# Swaps in a minibinder against pyrroline-5-carboxylate reductase

The target is pyrroline-5-carboxylate reductase from Actinomycetes.

Target sequence: MNITIVGAGNMARGIATRALVGGHDVTITAKDPDKAVQLADELSEQDHGGQVAAGDESALDRADIVVLAVPFAAAEQLAASYGPRLGGKVLIDISNPVDGTLDALVVNPGTSAAERIAAAAGEQVRVVKAFNTTFATTLVSGHVGGTALDVFLAGDDEATRKEVADLVASGELNPVDVGALKHARELEGFQLLHMALQIREGGHNWASTIKSVAP

Starting binder: STPEEEEQQEKKDAVQAALELLANGPEYKMRATAKYWMNQKDDMPNVDELVQEVKDIAEEHGVDLEEYGIEFN

Predicted starting complex, target first:
Amino acid sequence: MNITIVGAGNMARGIATRALVGGHDVTITAKDPDKAVQLADELSEQDHGGQVAAGDESALDRADIVVLAVPFAAAEQLAASYGPRLGGKVLIDISNPVDGTLDALVVNPGTSAAERIAAAAGEQVRVVKAFNTTFATTLVSGHVGGTALDVFLAGDDEATRKEVADLVASGELNPVDVGALKHARELEGFQLLHMALQIREGGHNWASTIKSVAP
Amino acid sequence: STPEEEEQQEKKDAVQAALELLANGPEYKMRATAKYWMNQKDDMPNVDELVQEVKDIAEEHGVDLEEYGIEFN
Repeated sequence: MNITIVGAGNMARGIATRALVGGHDVTITAKDPDKAVQLADELSEQDHGGQVAAGDESALDRADIVVLAVPFAAAEQLAASYGPRLGGKVLIDISNPVDGTLDALVVNPGTSAAERIAAAAGEQVRVVKAFNTTFATTLVSGHVGGTALDVFLAGDDEATRKEVADLVASGELNPVDVGALKHARELEGFQLLHMALQIREGGHNWASTIKSVAP
Repeated sequence: STPEEEEQQEKKDAVQAALELLANGPEYKMRATAKYWMNQKDDMPNVDELVQEVKDIAEEHGVDLEEYGIEFN
């Protein structure tokens, strides 16, 4: 598949790494084109199954899946801007709508960042919440303590959730389908707690992950 | 450069200075949250969004940024 990742930060690196491991072709695009080129060059030096390059917004037209690997405020604005050209495409929201002290969400309890991003993108864009409960460093390796990361998936279209699950699985991660997009509310809230565990003591180094452990 | 571009650059410089100050502060939580936002800054939609996050950290931890020569508008 053709995956366009918007953003050139640590989450973009992690998600791009997993998509390349899955044999997908990745285009990195970012507000700062030099950052996109730097990340694409870094990733192309690694021995992955897929191809990676930097590109501009024309990559959105070629994409099967677009990932908004940027903070919530940027993701909502980009969803509104890109929405008219993303009709029928899959848009992945990875954001966590946290405040500056990582102590609360900046969205009302009756909604979520994912739901606001879906509203901003428009009804014809297939929005999925994914990757928001993973930390970027763990995505580079794809595991914690020898166990593959769980990636929780929420979206309103079942076929779309399956397509994103296949992307996740291709990257050697464990997809966990939690149903409708409204469950992004719970995913964002749980990740707030997960972040709190990182900032309370001397250096968990953002290296933990959330898993569903079953018999 | 335009006056608007100079104003935005001054805000970016002030945000960077503030984040560096807070990332070296005495409290673990202050340092960790400042470092989190340092890692987000290049992907923020504009500098004004980041100014609010920086102010939140300073207020939470009782840091008066003006005492360190850091001002926003």

All structures here are predicted, and every verdict on binding is computed from them rather than measured.

## Ala32→Gln

Does Ala32→Gln reduce the binder's affinity for the target? No, predicted affinity increases.

On the binder's second helix, Ala32 rests against the target's Ile199. Glutamine keeps that contact and reaches farther, hydrogen bonding to target Asn205 and Trp206. Elsewhere, binder Glu49 gains a hydrogen bond to target Gln77. The amide probably helps by finding polar partners that a methyl group cannot use. This variant becomes the template, the best design so far, on which further swaps are made.

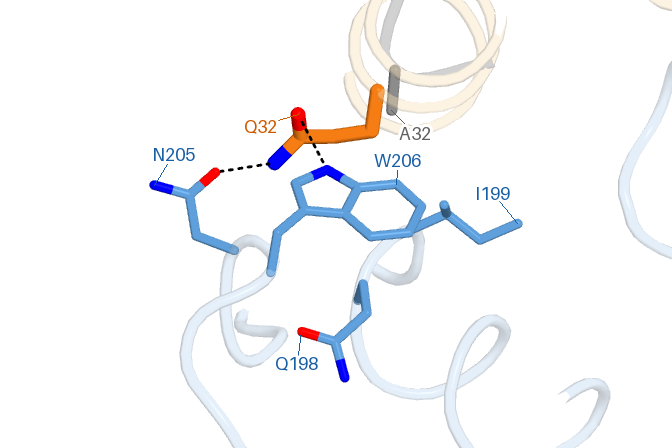
Ala32→Gln beside target Gln198, Ile199, Asn205 and Trp206, with the old side chain gray, the new one orange and the target's residues blue. These views use one predicted model apiece and draw its polar contacts as dashes; the text counts only contacts that most of the models share.

## Met44→Tyr

Is Met44→Tyr deleterious to binding? No, it is predicted to be neutral.

Either side chain at this binder loop position lies against target Pro71. A few contacts disappear elsewhere, including the hydrogen bond from binder Glu53 to the backbone of target Gly100. The ring finds no new partner, and the template keeps Met44.

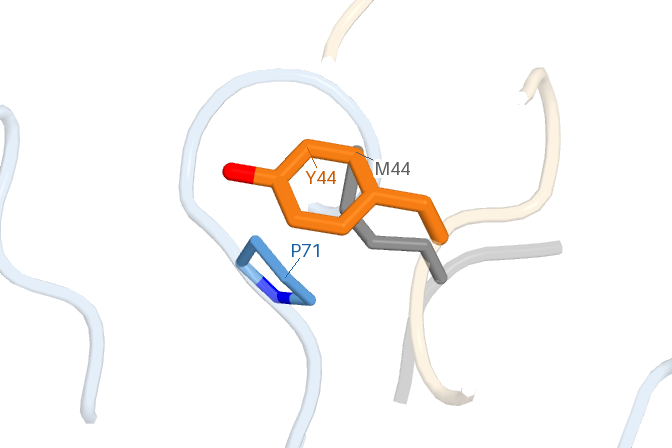
Met44→Tyr beside target Pro71.

## Ile57→Val

Does Ile57→Val give better affinity than the template has? No, the modelled affinity is about equal.

Ile57, on the binder's third helix, only grazes target Gly100 and Thr101, as does valine. Trimming a methyl group from so marginal a contact seems to matter little. Ile57 stays.

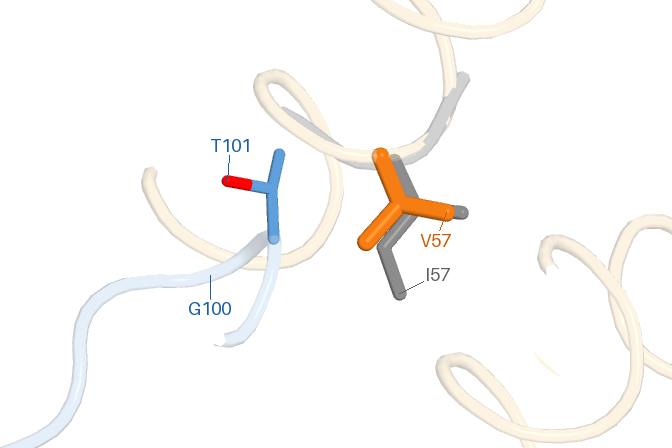
Ile57→Val near target Gly100 and Thr101.

## Tyr28→Arg and Asp43→Tyr

Do Tyr28→Arg and Asp43→Tyr reduce affinity? No, predicted affinity holds steady.

Both sit on the binder's second helix. Tyr28 lies along target Ile199, Arg200 and Glu201. Arginine retains only the Glu201 packing, but hydrogen bonds to target Asn205 and the backbone of Gln198 and Arg200.

Binder Asp43 hydrogen bonds to the backbone of target Gly9 and touches Val70 and Pro71, whereas tyrosine leans on Ala8, Gly9 and Pro71 without that bond. Binder Gln32 and Trp37 also lose contacts. Gains and losses may cancel, and neither swap is kept.

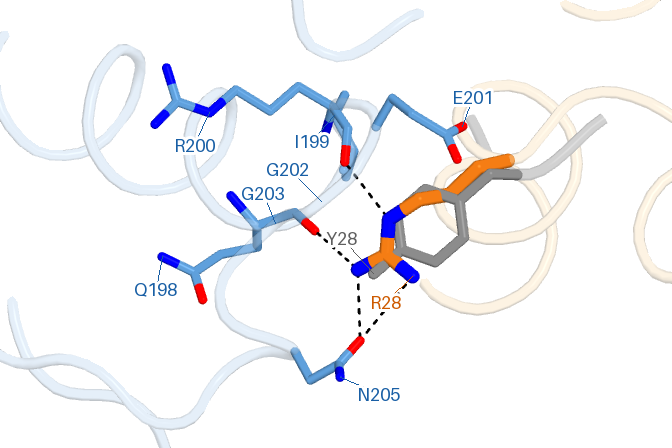
Tyr28→Arg with target Gln198, Ile199, Arg200, Glu201 and Asn205.

## Tyr28→Lys and Pro45→Asp

Is Tyr28→Lys together with Pro45→Asp deleterious to binding? Yes, the pair is predicted to be deleterious.

Binder Lys28 hydrogen bonds to target Asn205 and the Arg200 backbone, but lacks tyrosine's contact with Ile199. In the binder's loop, Pro45 touches target Ala74 and makes a backbone hydrogen bond to target Lys31. Aspartate trades these for packing and a salt bridge with Lys31. Binder Gln32 and Glu49 lose their bonds to target Asn205 and Gln77, respectively.

Proline's rigidity may be worth more than an added salt bridge, although this variant cannot separate the two swaps. The template is unchanged.

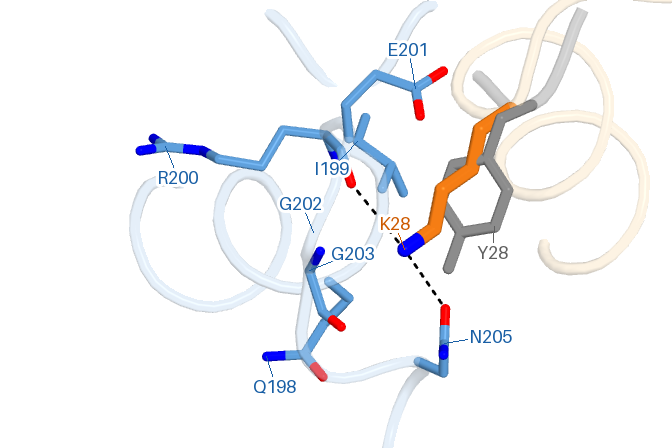
Tyr28→Lys with target Ile199, Arg200, Glu201 and Asn205.

## Tyr28→Lys and Asn39→Asp

Do Tyr28→Lys and Asn39→Asp give better affinity than the template has? Yes, the computed affinity is better.

Binder Lys28 again bonds to target Asn205 and the Arg200 backbone, and this time it also preserves the packing along Ile199, Arg200 and Glu201. Lysine plausibly suits this stretch because its long stem can pack while its charged tip donates hydrogen bonds. Binder position 39, also on the second helix, just brushes target Asn10 before and after.

Elsewhere, the backbone of binder Met44 gains a hydrogen bond to target Lys31, while binder Gln32, Asp43 and Glu49 lose hydrogen bonds. Both swaps enter the template, and neither can claim sole credit. The result also points to Asp45 as the likelier liability in the previous variant.

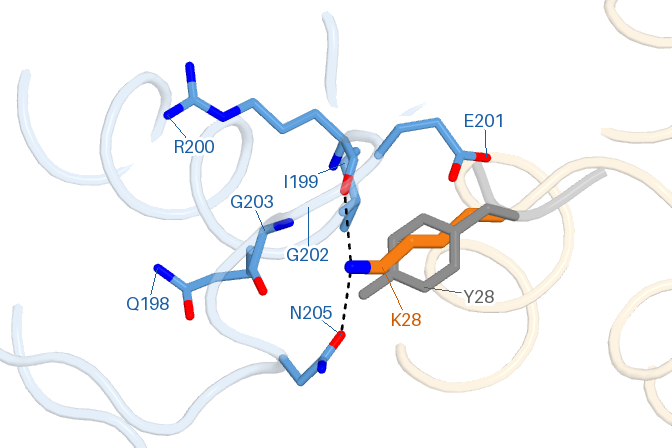
Tyr28→Lys alongside target Gln198 through Gly203 and Asn205.

## Thr33→Ser and Asp42→Leu

Do Thr33→Ser and Asp42→Leu reduce affinity? Yes, predicted affinity falls sharply.

On the template's second helix, Thr33 nestles against target Thr101 and Leu102, and Asp42 forms a salt bridge with target Lys35. The variant cannot be placed reliably on the target, so its contacts are unknown. Serine lacks threonine's methyl group and leucine cannot pair with a charge, so either loss could contribute. Both swaps are dropped.

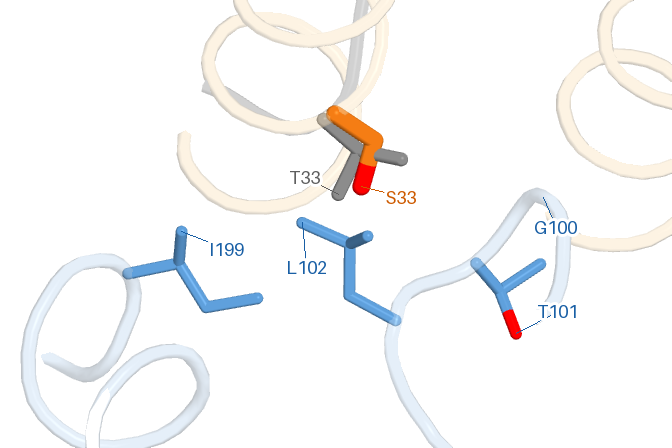
Thr33→Ser with target Gly100, Thr101, Leu102 and Ile199.

## Thr33→Ala and Glu53→Ile

Is the combination of Thr33→Ala and Glu53→Ile deleterious to binding? No, it is predicted to be advantageous.

Binder Ala33 still touches target Leu102 but no longer reaches Thr101. On the binder's third helix, Ile53 packs against target Gly100 without glutamate's hydrogen bond to that backbone. Binder Lys28 gains a bond to the backbone of target Gln198, while binder Trp37 and Pro45 lose contacts.

These changes are mostly losses and do not readily explain the gain. Perhaps a nonpolar side chain covers the glycine more comfortably than a carboxylate, which is costly to strip of water. Both swaps join the template.

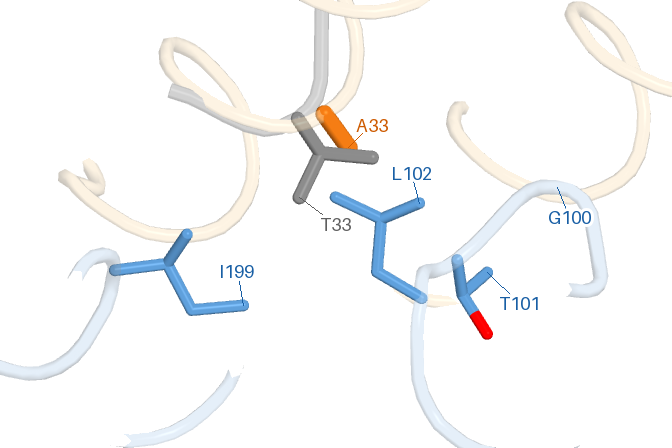
Thr33→Ala with target Gly100, Thr101, Leu102 and Ile199.

## Ile53→Ser and Ile57→Val

Do Ile53→Ser and Ile57→Val give better affinity than the template has? No, the expected affinity is far poorer.

Where binder Ile53 sits against target Gly100, serine hardly reaches it. Binder position 57 remains at the fringe of target Gly100 and Thr101. Binder Lys28 loses its bond to target Gln198, though binder Trp37 picks up target Leu102.

Ile57→Val alone is neutral on an earlier template, so suspicion falls on the small, polar Ser53. Shrinking both neighbors on one helix face may compound the damage. The template keeps both isoleucines.

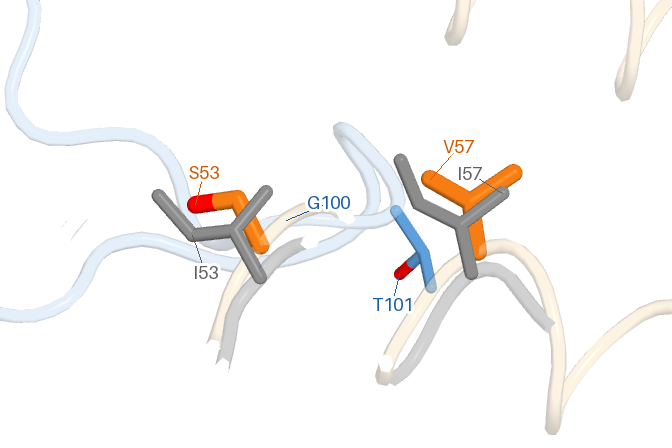
Ile53→Ser and Ile57→Val near target Gly100 and Thr101.

## Gln32→Met and Glu60→Asn

Do Gln32→Met and Glu60→Asn reduce affinity? No, modelled affinity stays about level.

Binder Met32 gives up glutamine's hydrogen bond to target Trp206 but spreads across Gln198, Ile199, Asn205 and Trp206. The broader packing may make up for the bond. On the binder's third helix, Asn60 touches target Thr101 just as glutamate does. Neither swap is carried forward.

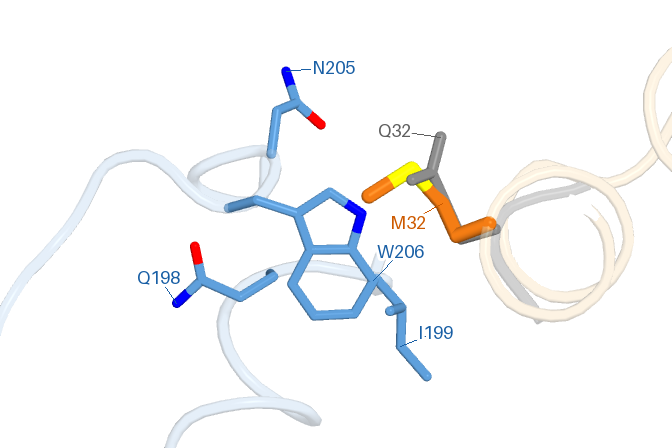
Gln32→Met among target Gln198, Ile199, Asn205 and Trp206.

## Tyr36→Gln

Is Tyr36→Gln deleterious to binding? Yes, it is predicted to be severely so.

From the binder's second helix, Tyr36 presses into a hydrophobic patch formed by target Val98, Leu102 and Met195. Glutamine touches target Leu102 and Trp206 but leaves Val98 and Met195. A flexible, polar amide is probably a poor substitute for a broad ring on this surface. Tyr36 stays.

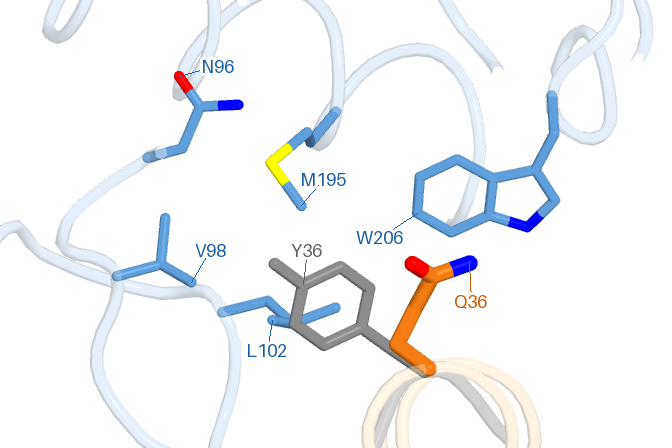
Tyr36→Gln with target Val98, Leu102, Met195 and Trp206.

## Glu49→Leu

Does Glu49→Leu give better affinity than the template has? No, predicted affinity is much the same.

This position on the binder's third helix only skims target Ala73, whether it is charged or hydrophobic. Leucine apparently has little to pack against, and the template retains Glu49.

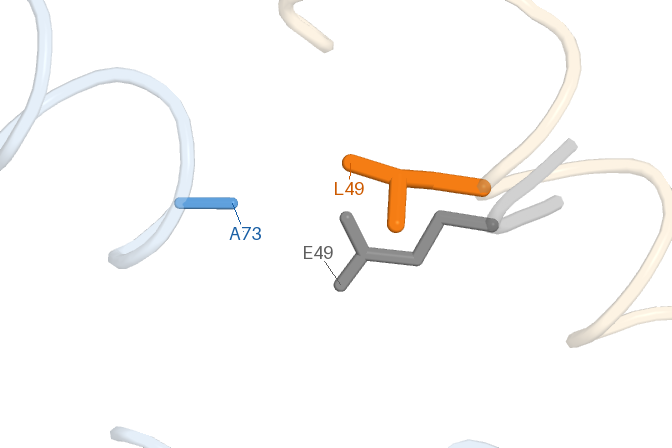
Glu49→Leu near target Ala73.

## Gln32→Ile and Trp37→Leu

Do Gln32→Ile and Trp37→Leu reduce affinity? Yes, computed affinity drops steeply.

In the template, Gln32 packs against target Ile199 and Trp206 and hydrogen bonds to the latter. Trp37, on the same binder helix, covers target Gly100 and bonds to its backbone. The variant yields no trustworthy bound structure to compare. Neither new side chain can form hydrogen bonds, and leucine is much smaller than tryptophan, so either swap or both may be responsible. Neither is kept.

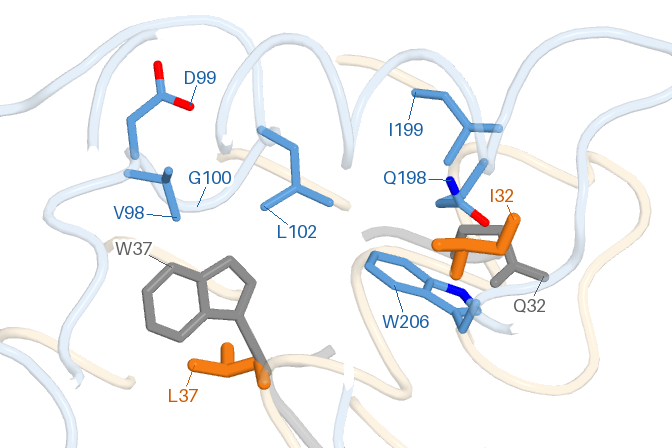
Gln32→Ile and Trp37→Leu with target Val98, Gly100, Leu102, Ile199 and Trp206.

## Ala33→Thr

Is Ala33→Thr deleterious to binding? No, the prediction is that it helps.

Restoring threonine lets binder position 33 touch target Thr101 as well as Leu102, suggesting that the branched side chain fills this spot better. Binder Lys29 gains a salt bridge with target Asp103, and binder Trp37 gains contact with target Leu102. These gains seem to outweigh the loss of the bond from binder Lys28 to target Gln198, and the approach of binder Glu60 to the like-charged Asp103.

Thr33 enters the template, which now differs from the earlier Thr33 and Glu53 template only by Ile53. That isolates Glu53→Ile as a predicted benefit.

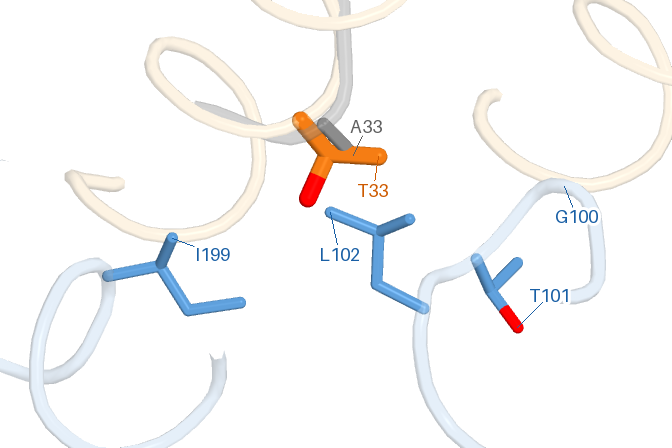
Ala33→Thr with target Gly100, Thr101, Leu102 and Ile199.

## Gln32→Lys

Does Gln32→Lys give better affinity than the template has? No, predicted affinity is poorer.

Binder Lys32 keeps contact with target Ile199 and bonds to the Gln198 backbone, but loses both packing and hydrogen bonding with Trp206. One turn away, binder Lys28 loses its hold on target Ile199 and Arg200, possibly because the two positive side chains repel. Gln32 stays.

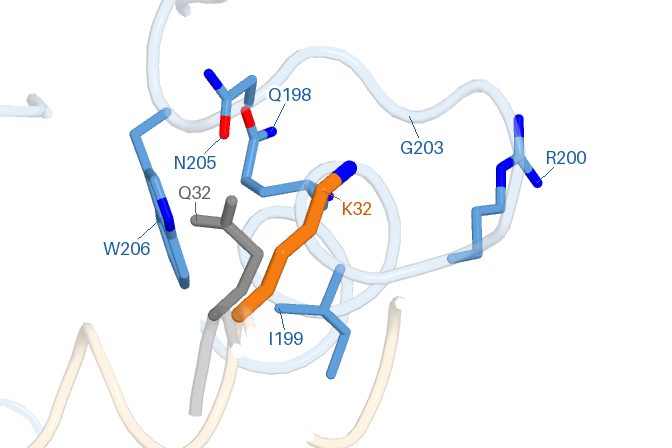
Gln32→Lys with target Gln198, Ile199, Arg200, Asn205 and Trp206.

## The best design and what the target wants

The best design carries Tyr28→Lys, Ala32→Gln, Asn39→Asp and Glu53→Ile. Its interface is confidently modelled, and it is predicted to bind far better than the starting binder.

Final sequence: STPEEEEQQEKKDAVQAALELLANGPEKKMRQTAKYWMDQKDDMPNVDELVQIVKDIAEEHGVDLEEYGIEFN

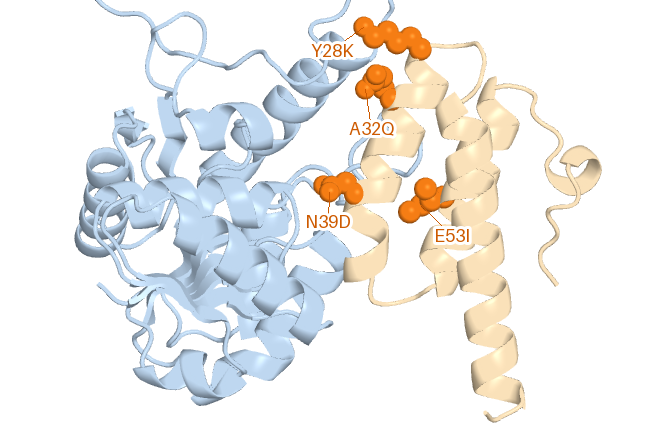
The whole final complex, with the target pale blue, the binder pale orange and the side chains that differ from the start as orange spheres.

The predictions favor a binder whose second helix covers the target's hydrophobic surface around Val98, Leu102 and Met195. They prefer aromatic Tyr36 to glutamine, and Thr33 to alanine. Over target Gly100 they favor a bulky, nonpolar Ile53 from the binder's third helix. Binder Trp37 bonds to that glycine's backbone and looks worth keeping, though it is never swapped alone.

Around target Ile199, Asn205 and Trp206, the favored side chains both pack and hydrogen bond. Binder Gln32 has the clearest support, with methionine apparently tolerated. Binder Lys28 is favored jointly with Asp39, which bonds to target Asn10 in the final model. Paired swaps also suggest keeping binder Asp42 opposite target Lys35, and Pro45 in the binder's loop.

The predictions argue against alanine or lysine at binder position 32, glutamine at 36, and shrinking 53 and 57 together. The single swaps tried at binder positions 44, 49 and 57 reach no new partners and bring no predicted gain.